Designing a minibinder against a Mycena P-loop hydrolase

The target is a P-loop containing nucleoside triphosphate hydrolase protein from Mycena.

Target sequence: MDHLRVAVLGDEKVGRESFGSQFAMGRIMDNYDAGDPTQLEERDPYRRKITVDGKECFISIVTHESIPPANGDADAIVLMYSVTSRSSFEHLETHATAQKARYPDAVVILVGNRLDADQNPLDVTVEWRRRQVSTEEGEAAAQRLGYPFAETSAKTGEGVHAVIEELVGVVRARRKKPEKKGKRRRSVHCLIM

Starting binder sequence: SDEEDARLLREFVEEQLEIFADDLRENPDASLGEIARLARGARGRIRRFARFLERRAERRARQ

Here is the predicted structure of the unmutated complex.
Amino acid sequence: MDHLRVAVLGDEKVGRESFGSQFAMGRIMDNYDAGDPTQLEERDPYRRKITVDGKECFISIVTHESIPPANGDADAIVLMYSVTSRSSFEHLETHATAQKARYPDAVVILVGNRLDADQNPLDVTVEWRRRQVSTEEGEAAAQRLGYPFAETSAKTGEGVHAVIEELVGVVRARRKKPEKKGKRRRSVHCLIM
Amino acid sequence: SDEEDARLLREFVEEQLEIFADDLRENPDASLGEIARLARGARGRIRRFARFLERRAERRARQ
Repeated sequence: MDHLRVAVLGDEKVGRESFGSQFAMGRIMDNYDAGDPTQLEERDPYRRKITVDGKECFISIVTHESIPPANGDADAIVLMYSVTSRSSFEHLETHATAQKARYPDAVVILVGNRLDADQNPLDVTVEWRRRQVSTEEGEAAAQRLGYPFAETSAKTGEGVHAVIEELVGVVRARRKKPEKKGKRRRSVHCLIM
Repeated sequence: SDEEDARLLREFVEEQLEIFADDLRENPDASLGEIARLARGARGRIRRFARFLERRAERRARQ
């Protein structure tokens, strides 16, 4: 079975947690509040099974630095900034450098996240007034860094599944012929190291 | 409806158990502590979703 380990990286408050929760729970949970401590019994990756191109894949998403991916490695990185935070956009190269050092073989996608629902009248109004990074600026940064680009709304779910499905496709293409001669052991790293 | 929510919960539980079983297959030498942690993870995800559906059912009952 395919297995994809995803780490969502970027500044605090750009929507990393909301992205993970929207992927895992999104279209089946009303009023999910990722910041509500009563909804967090145990820190753990978001885990789902999905089908991409007719083939099943297990997805694991970590969104906090204190919860590393399994075995301390990631197959893919969502490098995230908020379109309403110029500073999170300006910090992208720092995060890109750090993730290249930590996860040198990971596939990366640059994601500009919209924090407010674009269909909520108040959120849409506030979002328009506070958008600080244009789509074109995001596209240019992605081109400069050599990554594909997407914008998402973690609140509404727009684009979230498409990002993950694209990452699955790219990682599968890199893996072409993985060595599977039967069960082989994989170490389970202690995630609290 | 309650019937649809029960179907959704059943499907979600089956998926989380399948993920847990795959974790065990991929880590045949996992220690007791590592297995327990994976089991707690599956339990937590199931519990969170079950509570969401229970709250949704409670809202329906109050109408």

Every structure and outcome here is a computer model's prediction, with nothing measured in a laboratory.

Round 1. Arg40, in the binder's second helix, only grazes target Glu42. What is the effect of Arg40→Tyr on binding?

Prediction: Negative. The tyrosine finds no steady partner and the binder shifts, its Phe49 leaving target Ile28 and its Phe52 trading target Met29 for Arg27. A positive charge near Glu42 may help position the helix. The starting design remains the parent, the best design so far, on which each round builds.

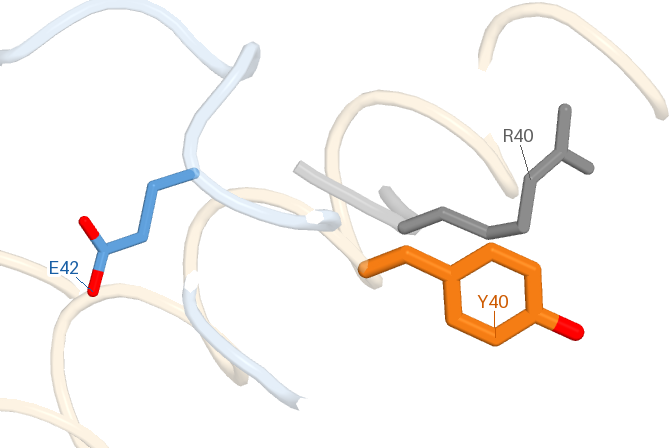
Arg40→Tyr near target Glu42, with the old side chain gray, the new one orange and target residues blue. The close-ups each come from a single predicted structure, whose polar contacts are dashed; only those that persist from model to model count as bonds in the text.

Round 2. Binder Ile35, also in the second helix, has no steady contact with the target. How would you summarize the consequence of Ile35→Val?

Prediction: Essentially unaltered binding. Valine makes no steady contact either, though the pose shifts and binder Arg37 meets target Ile192. Trimming a carbon away from the interface seems harmless, and the parent stays.

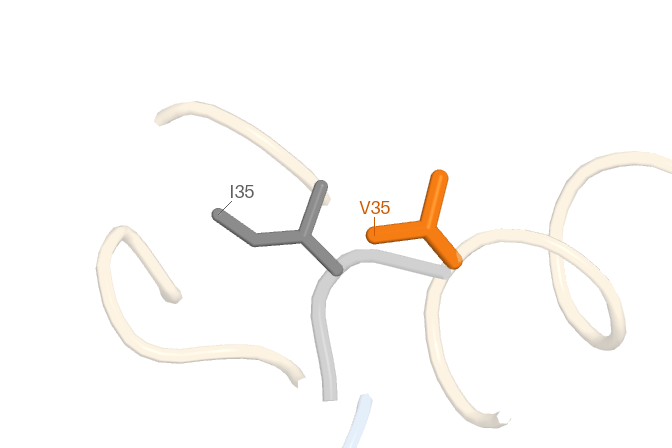
Ile35→Val, with no target residue close enough to draw.

Round 3. Glu15, in the binder's first helix, lies against target Arg48 and Lys49, forming a salt bridge with the arginine and a hydrogen bond to the lysine's backbone. What does Glu15→Leu do to affinity?

Prediction: Lowers it sharply. The model cannot place this variant with confidence. Leucine offers neither a charge nor a side-chain hydrogen bond, which probably explains the loss. The parent is kept.

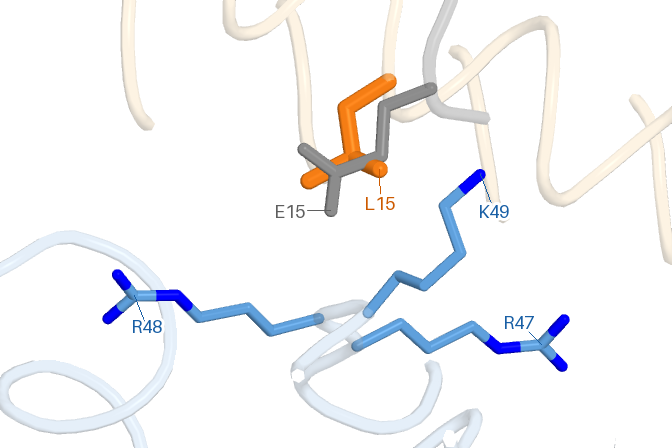
Glu15→Leu beside target Arg47, Arg48 and Lys49.

Round 4. One turn along, binder Glu18 rests on target Lys49 and Phe58, salt-bridging the lysine while sitting near the like-charged Glu56. What happens if we go with Glu18→His?

Prediction: Binding gets much weaker. No reliable pose emerges, likely because a mostly neutral histidine cannot replace the salt bridge. The mutation is dropped.

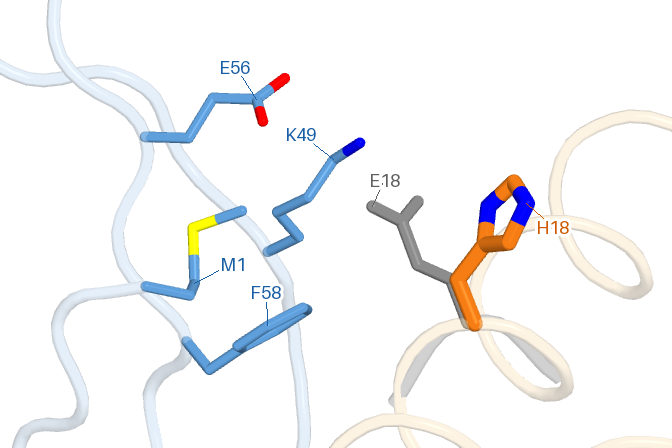
Glu18→His laid onto the parent's pose, near target Lys49, Glu56 and Phe58.

Round 5. The same glutamate is attracted by target Lys49 and repelled by target Glu56. Is the binder worse than the parent after Glu18→Lys?

Prediction: Yes, it binds far worse. Again the placement is uncertain. Lysine could in principle pair with Glu56, but both substitutions suggest that complementing Lys49 matters more. Glu18 stays.

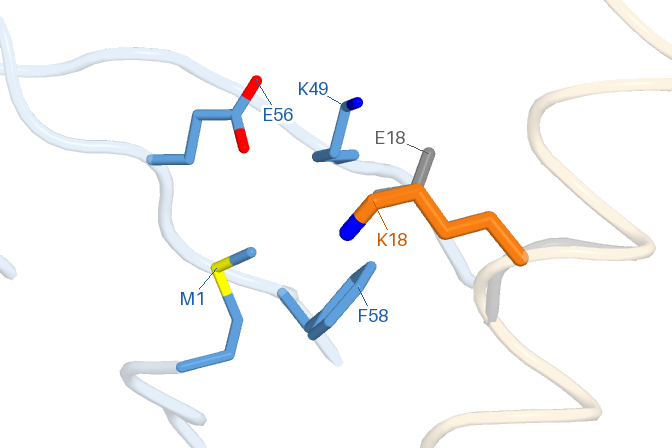
Glu18→Lys laid onto the parent's pose, near target Lys49, Glu56 and Phe58.

Round 6. Binder Phe12 leans on target Met25, while binder Arg40 and Arg55 just brush target Glu42 and Gln39, respectively. Do Phe12→Leu, Arg40→His and Arg55→Phe together reduce the hold on the target?

Prediction: Yes, the hold is reduced. In a different pose, Leu12 meets target Arg27, His40 has no steady partner, and Phe55 skims target Asn31 and Tyr32. No single mutation can be blamed, and none is kept.

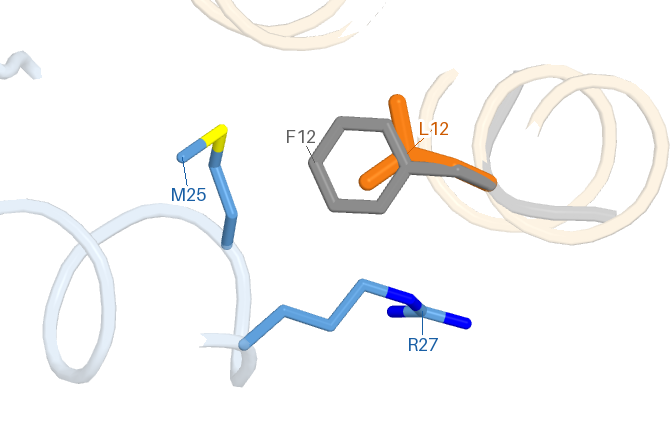
Phe12→Leu near target Met25 and Arg27, with the old binder laid onto the new pose.

Round 7. Arg48, in the binder's second helix, makes only glancing contact with target Gln39, Glu41 and Glu42. What is the effect of Arg48→Trp?

Prediction: Positive. Tryptophan settles against target Met25 and Tyr32. Burying a broad ring on these nonpolar side chains is probably worth more than loose contact with acidic ones. This variant becomes the parent.

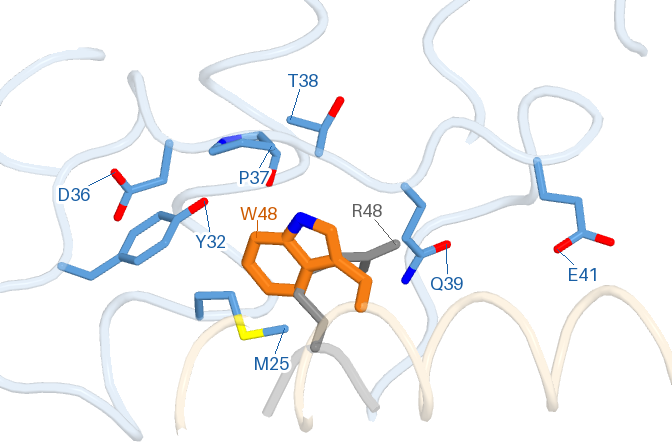
Arg48→Trp with target residues including Met25, Tyr32, Gln39 and Glu41.

Round 8. Gly41, in the same binder helix, comes just within reach of target Asp44. How would you sum up Gly41→Arg?

Prediction: Greatly reduced binding. The model finds no convincing pose, despite the nearby acid. The old contact does not explain this, though a long side chain may be hard to accommodate in this particular parent. The variant is set aside.

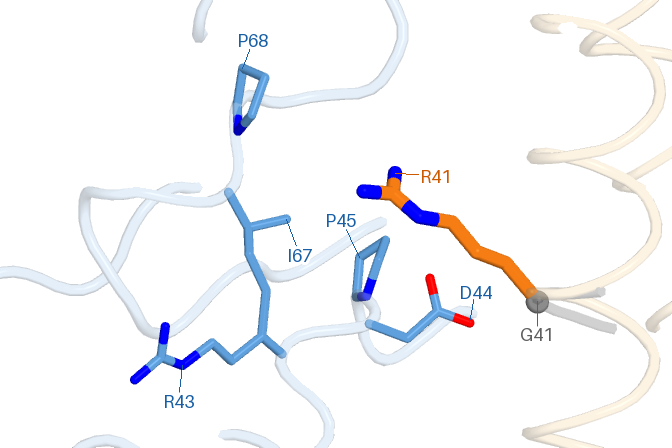
Gly41→Arg near target Arg43, Asp44 and Pro45.

Round 9. Binder Gln16 hydrogen-bonds to the backbone of target Arg47, binder Ile19 nestles against target Arg47, Arg48 and Phe58, and binder Phe52 covers target Met29 and Tyr32. What do Gln16→Trp, Ile19→Glu and Phe52→Asn do to affinity?

Prediction: They lower it greatly. No dependable pose remains. Losing the hydrogen bond or putting a charge against Phe58 could be responsible, but the mutations are not separated here. The parent stands.

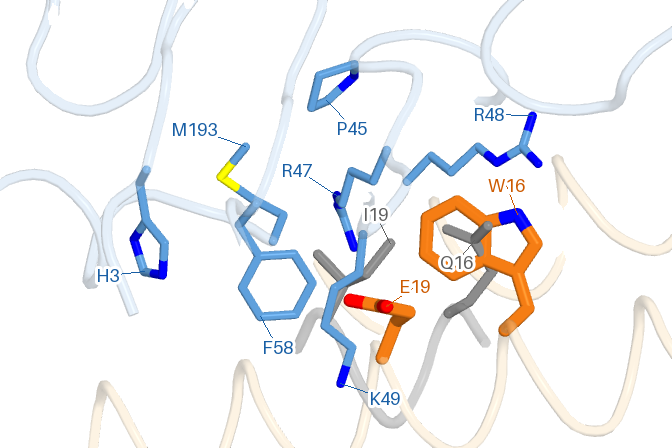
Ile19→Glu and Gln16→Trp near target Arg47, Arg48, Lys49 and Phe58.

Round 10. Binder Asp22 touches target Phe58, binder Gly41 grazes target Asp44, and binder Arg47 has no steady partner in this parent. What happens with Asp22→Tyr, Gly41→Arg and Arg47→Ala?

Prediction: Binding improves. Tyr22 lies on target His3 and Phe58, Arg41 rests on target Pro45 and hydrogen-bonds to the backbone of target Glu41, and Ala47 stays clear. The pose shifts, bringing binder Trp48 against target Ser21 and Tyr46.

An aromatic ring plausibly suits Phe58 better than an acid does, but the credit cannot be assigned. Gly41→Arg was unfavorable alone, so its effect evidently depends on the accompanying mutations. All three pass into the new parent.

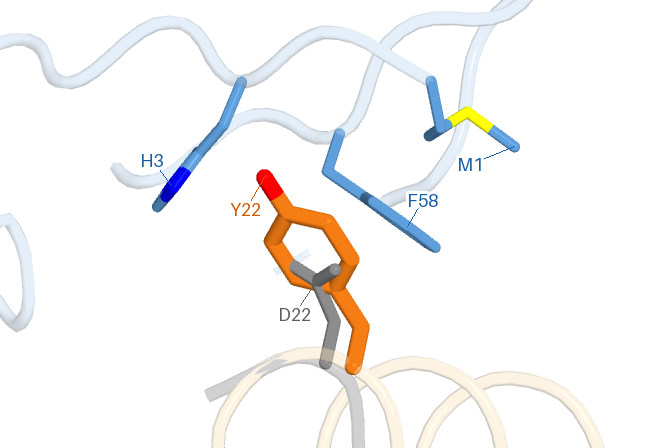
Asp22→Tyr beside target Met1, His3 and Phe58.

Round 11. Binder Glu14 has no steady contact, binder Asp23 salt-bridges target Arg47, and binder Trp48 sits among target Ser21, Met25, Arg43 and Tyr46. Is the binder worse after Glu14→Arg, Asp23→Glu and Trp48→Arg?

Prediction: Yes, it binds much worse. Its position becomes uncertain. Given round 7, losing the tryptophan is a likely cause, although the other mutations may contribute. None is retained.

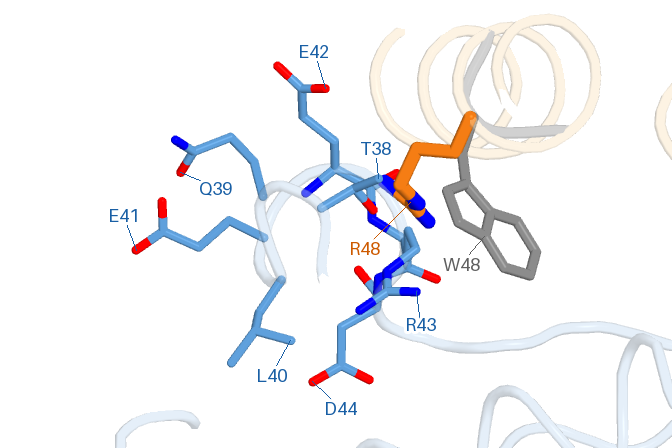
Trp48→Arg laid onto the parent's pose, near target Glu41, Glu42 and Arg43.

Round 12. Leu38, in the binder's second helix, lightly touches Leu191 near the end of the target chain. Does Leu38→Trp loosen the hold?

Prediction: Yes, the hold is reduced. Tryptophan gains no steady contact, and the pose shifts so that binder Phe52 meets target Arg27. Leucine may help the binder's own helices fit together, though these contacts cannot show it. The parent is unchanged.

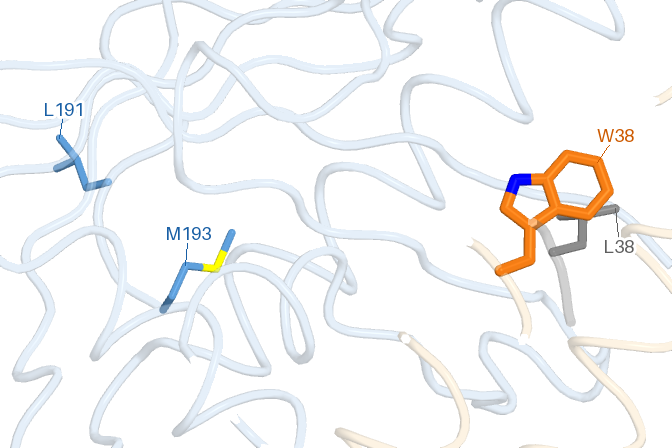
Leu38→Trp near target Leu191 and Met193.

Round 13. Binder Arg45 lies along target Arg43 and Arg47, despite their shared charge. It hydrogen-bonds to the backbone of target Pro45, and its own backbone bonds to that of target Glu42. Binder Trp48 sits among target Ser21, Met25, Arg43 and Tyr46, and binder Phe52 on target Met29 and Tyr32. What is the effect of Arg45→Thr, Trp48→Arg and Phe52→Ala?

Prediction: Strongly negative. In a shifted pose, Thr45 only brushes target Met25 and Pro45. Arg48 touches target Met25 and hydrogen-bonds to Tyr46, while Ala52 meets target Ile28. These contacts apparently cannot replace those lost, but each mutation's share is unknown. The parent stays.

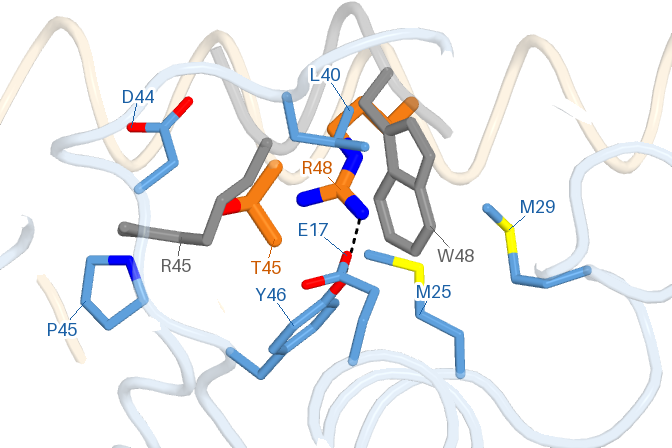
Trp48→Arg and Arg45→Thr near target Met25, Asp44, Pro45 and Tyr46.

Round 14. Binder Ile19 fits against target Arg47, Arg48 and Phe58. How would you summarize Ile19→Leu?

Prediction: Greatly reduced binding. Leucine touches the same residues, yet the pose shifts. Binder Arg45 loses its hydrogen bond to target Pro45, and binder Trp48 leaves target Ser21 and Tyr46. Isoleucine's exact shape seems to set how both helices sit, and it is kept.

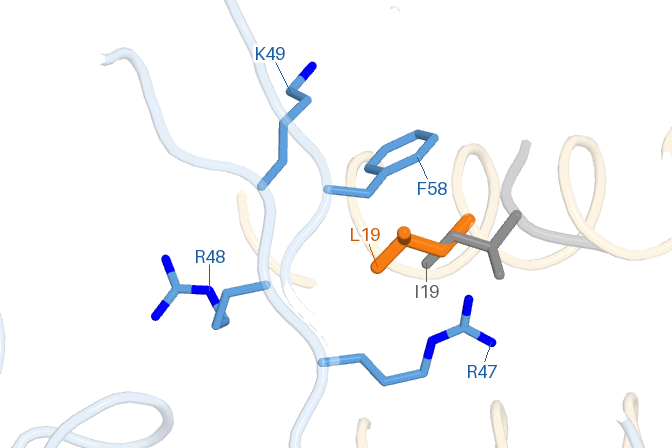
Ile19→Leu against target Arg47, Arg48, Lys49 and Phe58.

Round 15. Binder Leu38 still has only its faint contact with target Leu191. What does Leu38→Asn do to affinity?

Prediction: Lowers it. Asparagine has no steady partner. With both a bulky and a polar replacement disfavored, leucine may have a structural role that the interface contacts do not reveal. It stays.

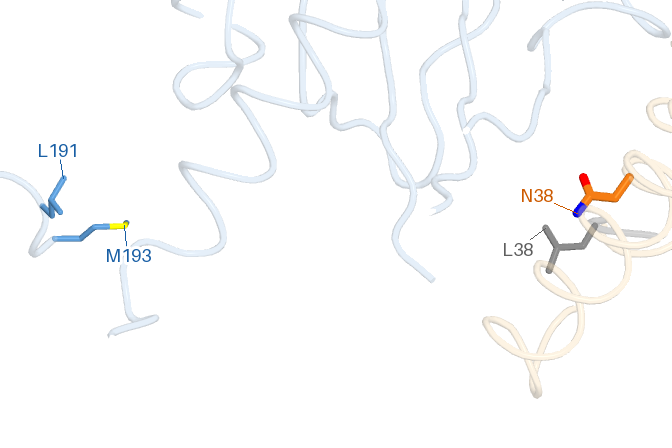
Leu38→Asn near target Leu191 and Met193.

Round 16. Binder Arg45 stretches along target Arg43 and Arg47, with hydrogen bonds to the backbone at Glu42 and Pro45. What happens with Arg45→Thr alone?

Prediction: Binding gets far weaker. The model cannot settle on a pose. Threonine is probably too short to supply the same packing or reach Pro45's backbone, and this loss could account for round 13. The parent is retained.

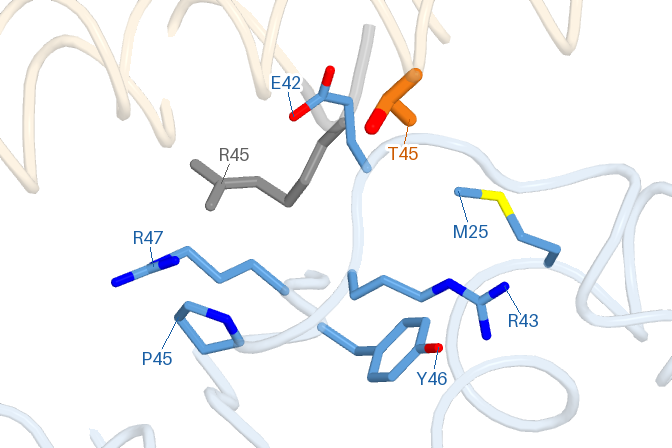
Arg45→Thr near target Glu42, Arg43, Pro45 and Arg47.

Round 17. Phe52, in the binder's second helix, rests on target Met29 and Tyr32. Is the binder worse after Phe52→Ala alone?

Prediction: No, it binds better. Alanine tucks against target Met25. Binder Leu53 and Arg56 now reach target Ile28, and binder Phe12 meets target Arg48. Removing the ring may let the helix seat more closely, a benefit hidden in round 13. This becomes the parent.

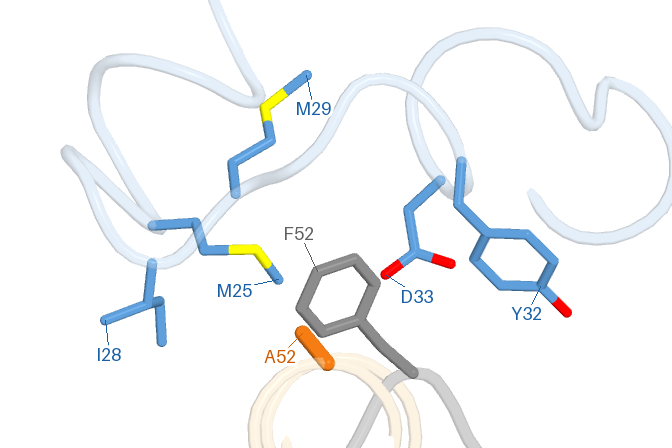
Phe52→Ala near target Met25, Ile28, Met29 and Tyr32.

Round 18. Binder Ile19 remains against target Arg47, Arg48 and Phe58. Does Ile19→Thr reduce the hold?

Prediction: Yes, the hold is greatly reduced. No trustworthy pose is found. Threonine branches like isoleucine but is smaller and polar. Taken with round 14, this suggests the site needs both nonpolar bulk and a particular shape. The mutation is dropped.

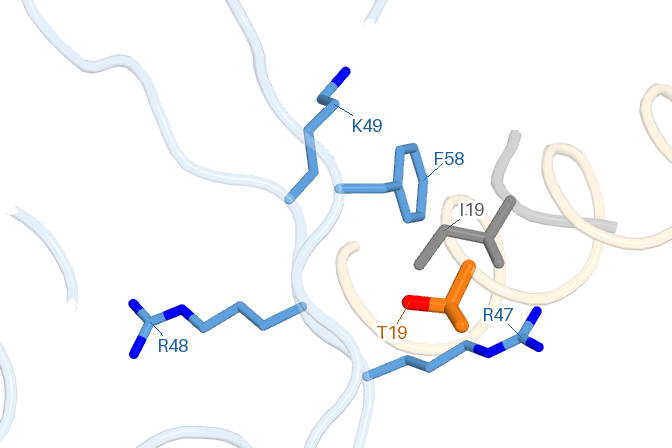
Ile19→Thr beside target Arg47, Arg48, Lys49 and Phe58.

The best design is therefore the one from round 17, carrying Asp22→Tyr, Gly41→Arg, Arg47→Ala, Arg48→Trp and Phe52→Ala. Its interface is modelled with confidence, and it is predicted to bind far better than the starting design.

Final binder sequence: SDEEDARLLREFVEEQLEIFAYDLRENPDASLGEIARLARRARGRIAWFARALERRAERRARQ

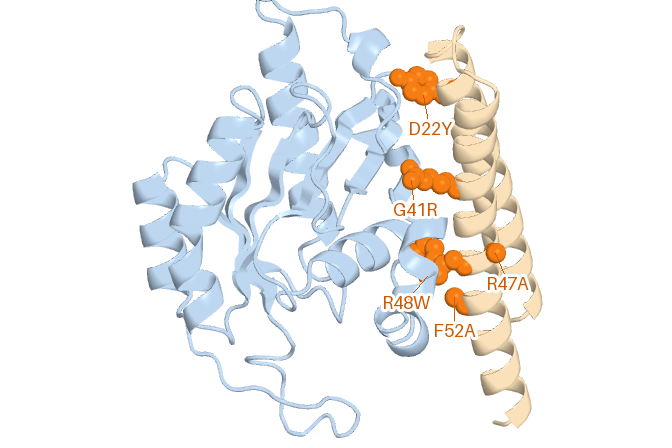
The whole final complex, with the target pale blue, the binder pale orange and side chains that differ from the start as orange spheres.

On the binder's first helix, the predictions favor glutamates at 15 and 18 to pair with target Arg48 and Lys49, and isoleucine at 19 against target Arg47, Arg48 and Phe58. Gln16 and Asp23 add polar contacts to target Arg47, and Tyr22 covers target His3 and Phe58, though none of these three was varied alone.

On the second helix, they favor a long arginine at 45 to reach the backbone of target Pro45, a large aromatic at 48 among target Ser21, Ala24, Met25, Arg43 and Tyr46, and a small residue at 52 beside target Met25. Binder Phe49, Leu53 and Arg56 then lie against target Ile28.

The predictions discourage removing the acids at 15 and 18, reshaping Ile19, shortening Arg45, replacing Leu38 or putting tyrosine at 40. They support arginine at 41 only in the company of Tyr22 and Ala47.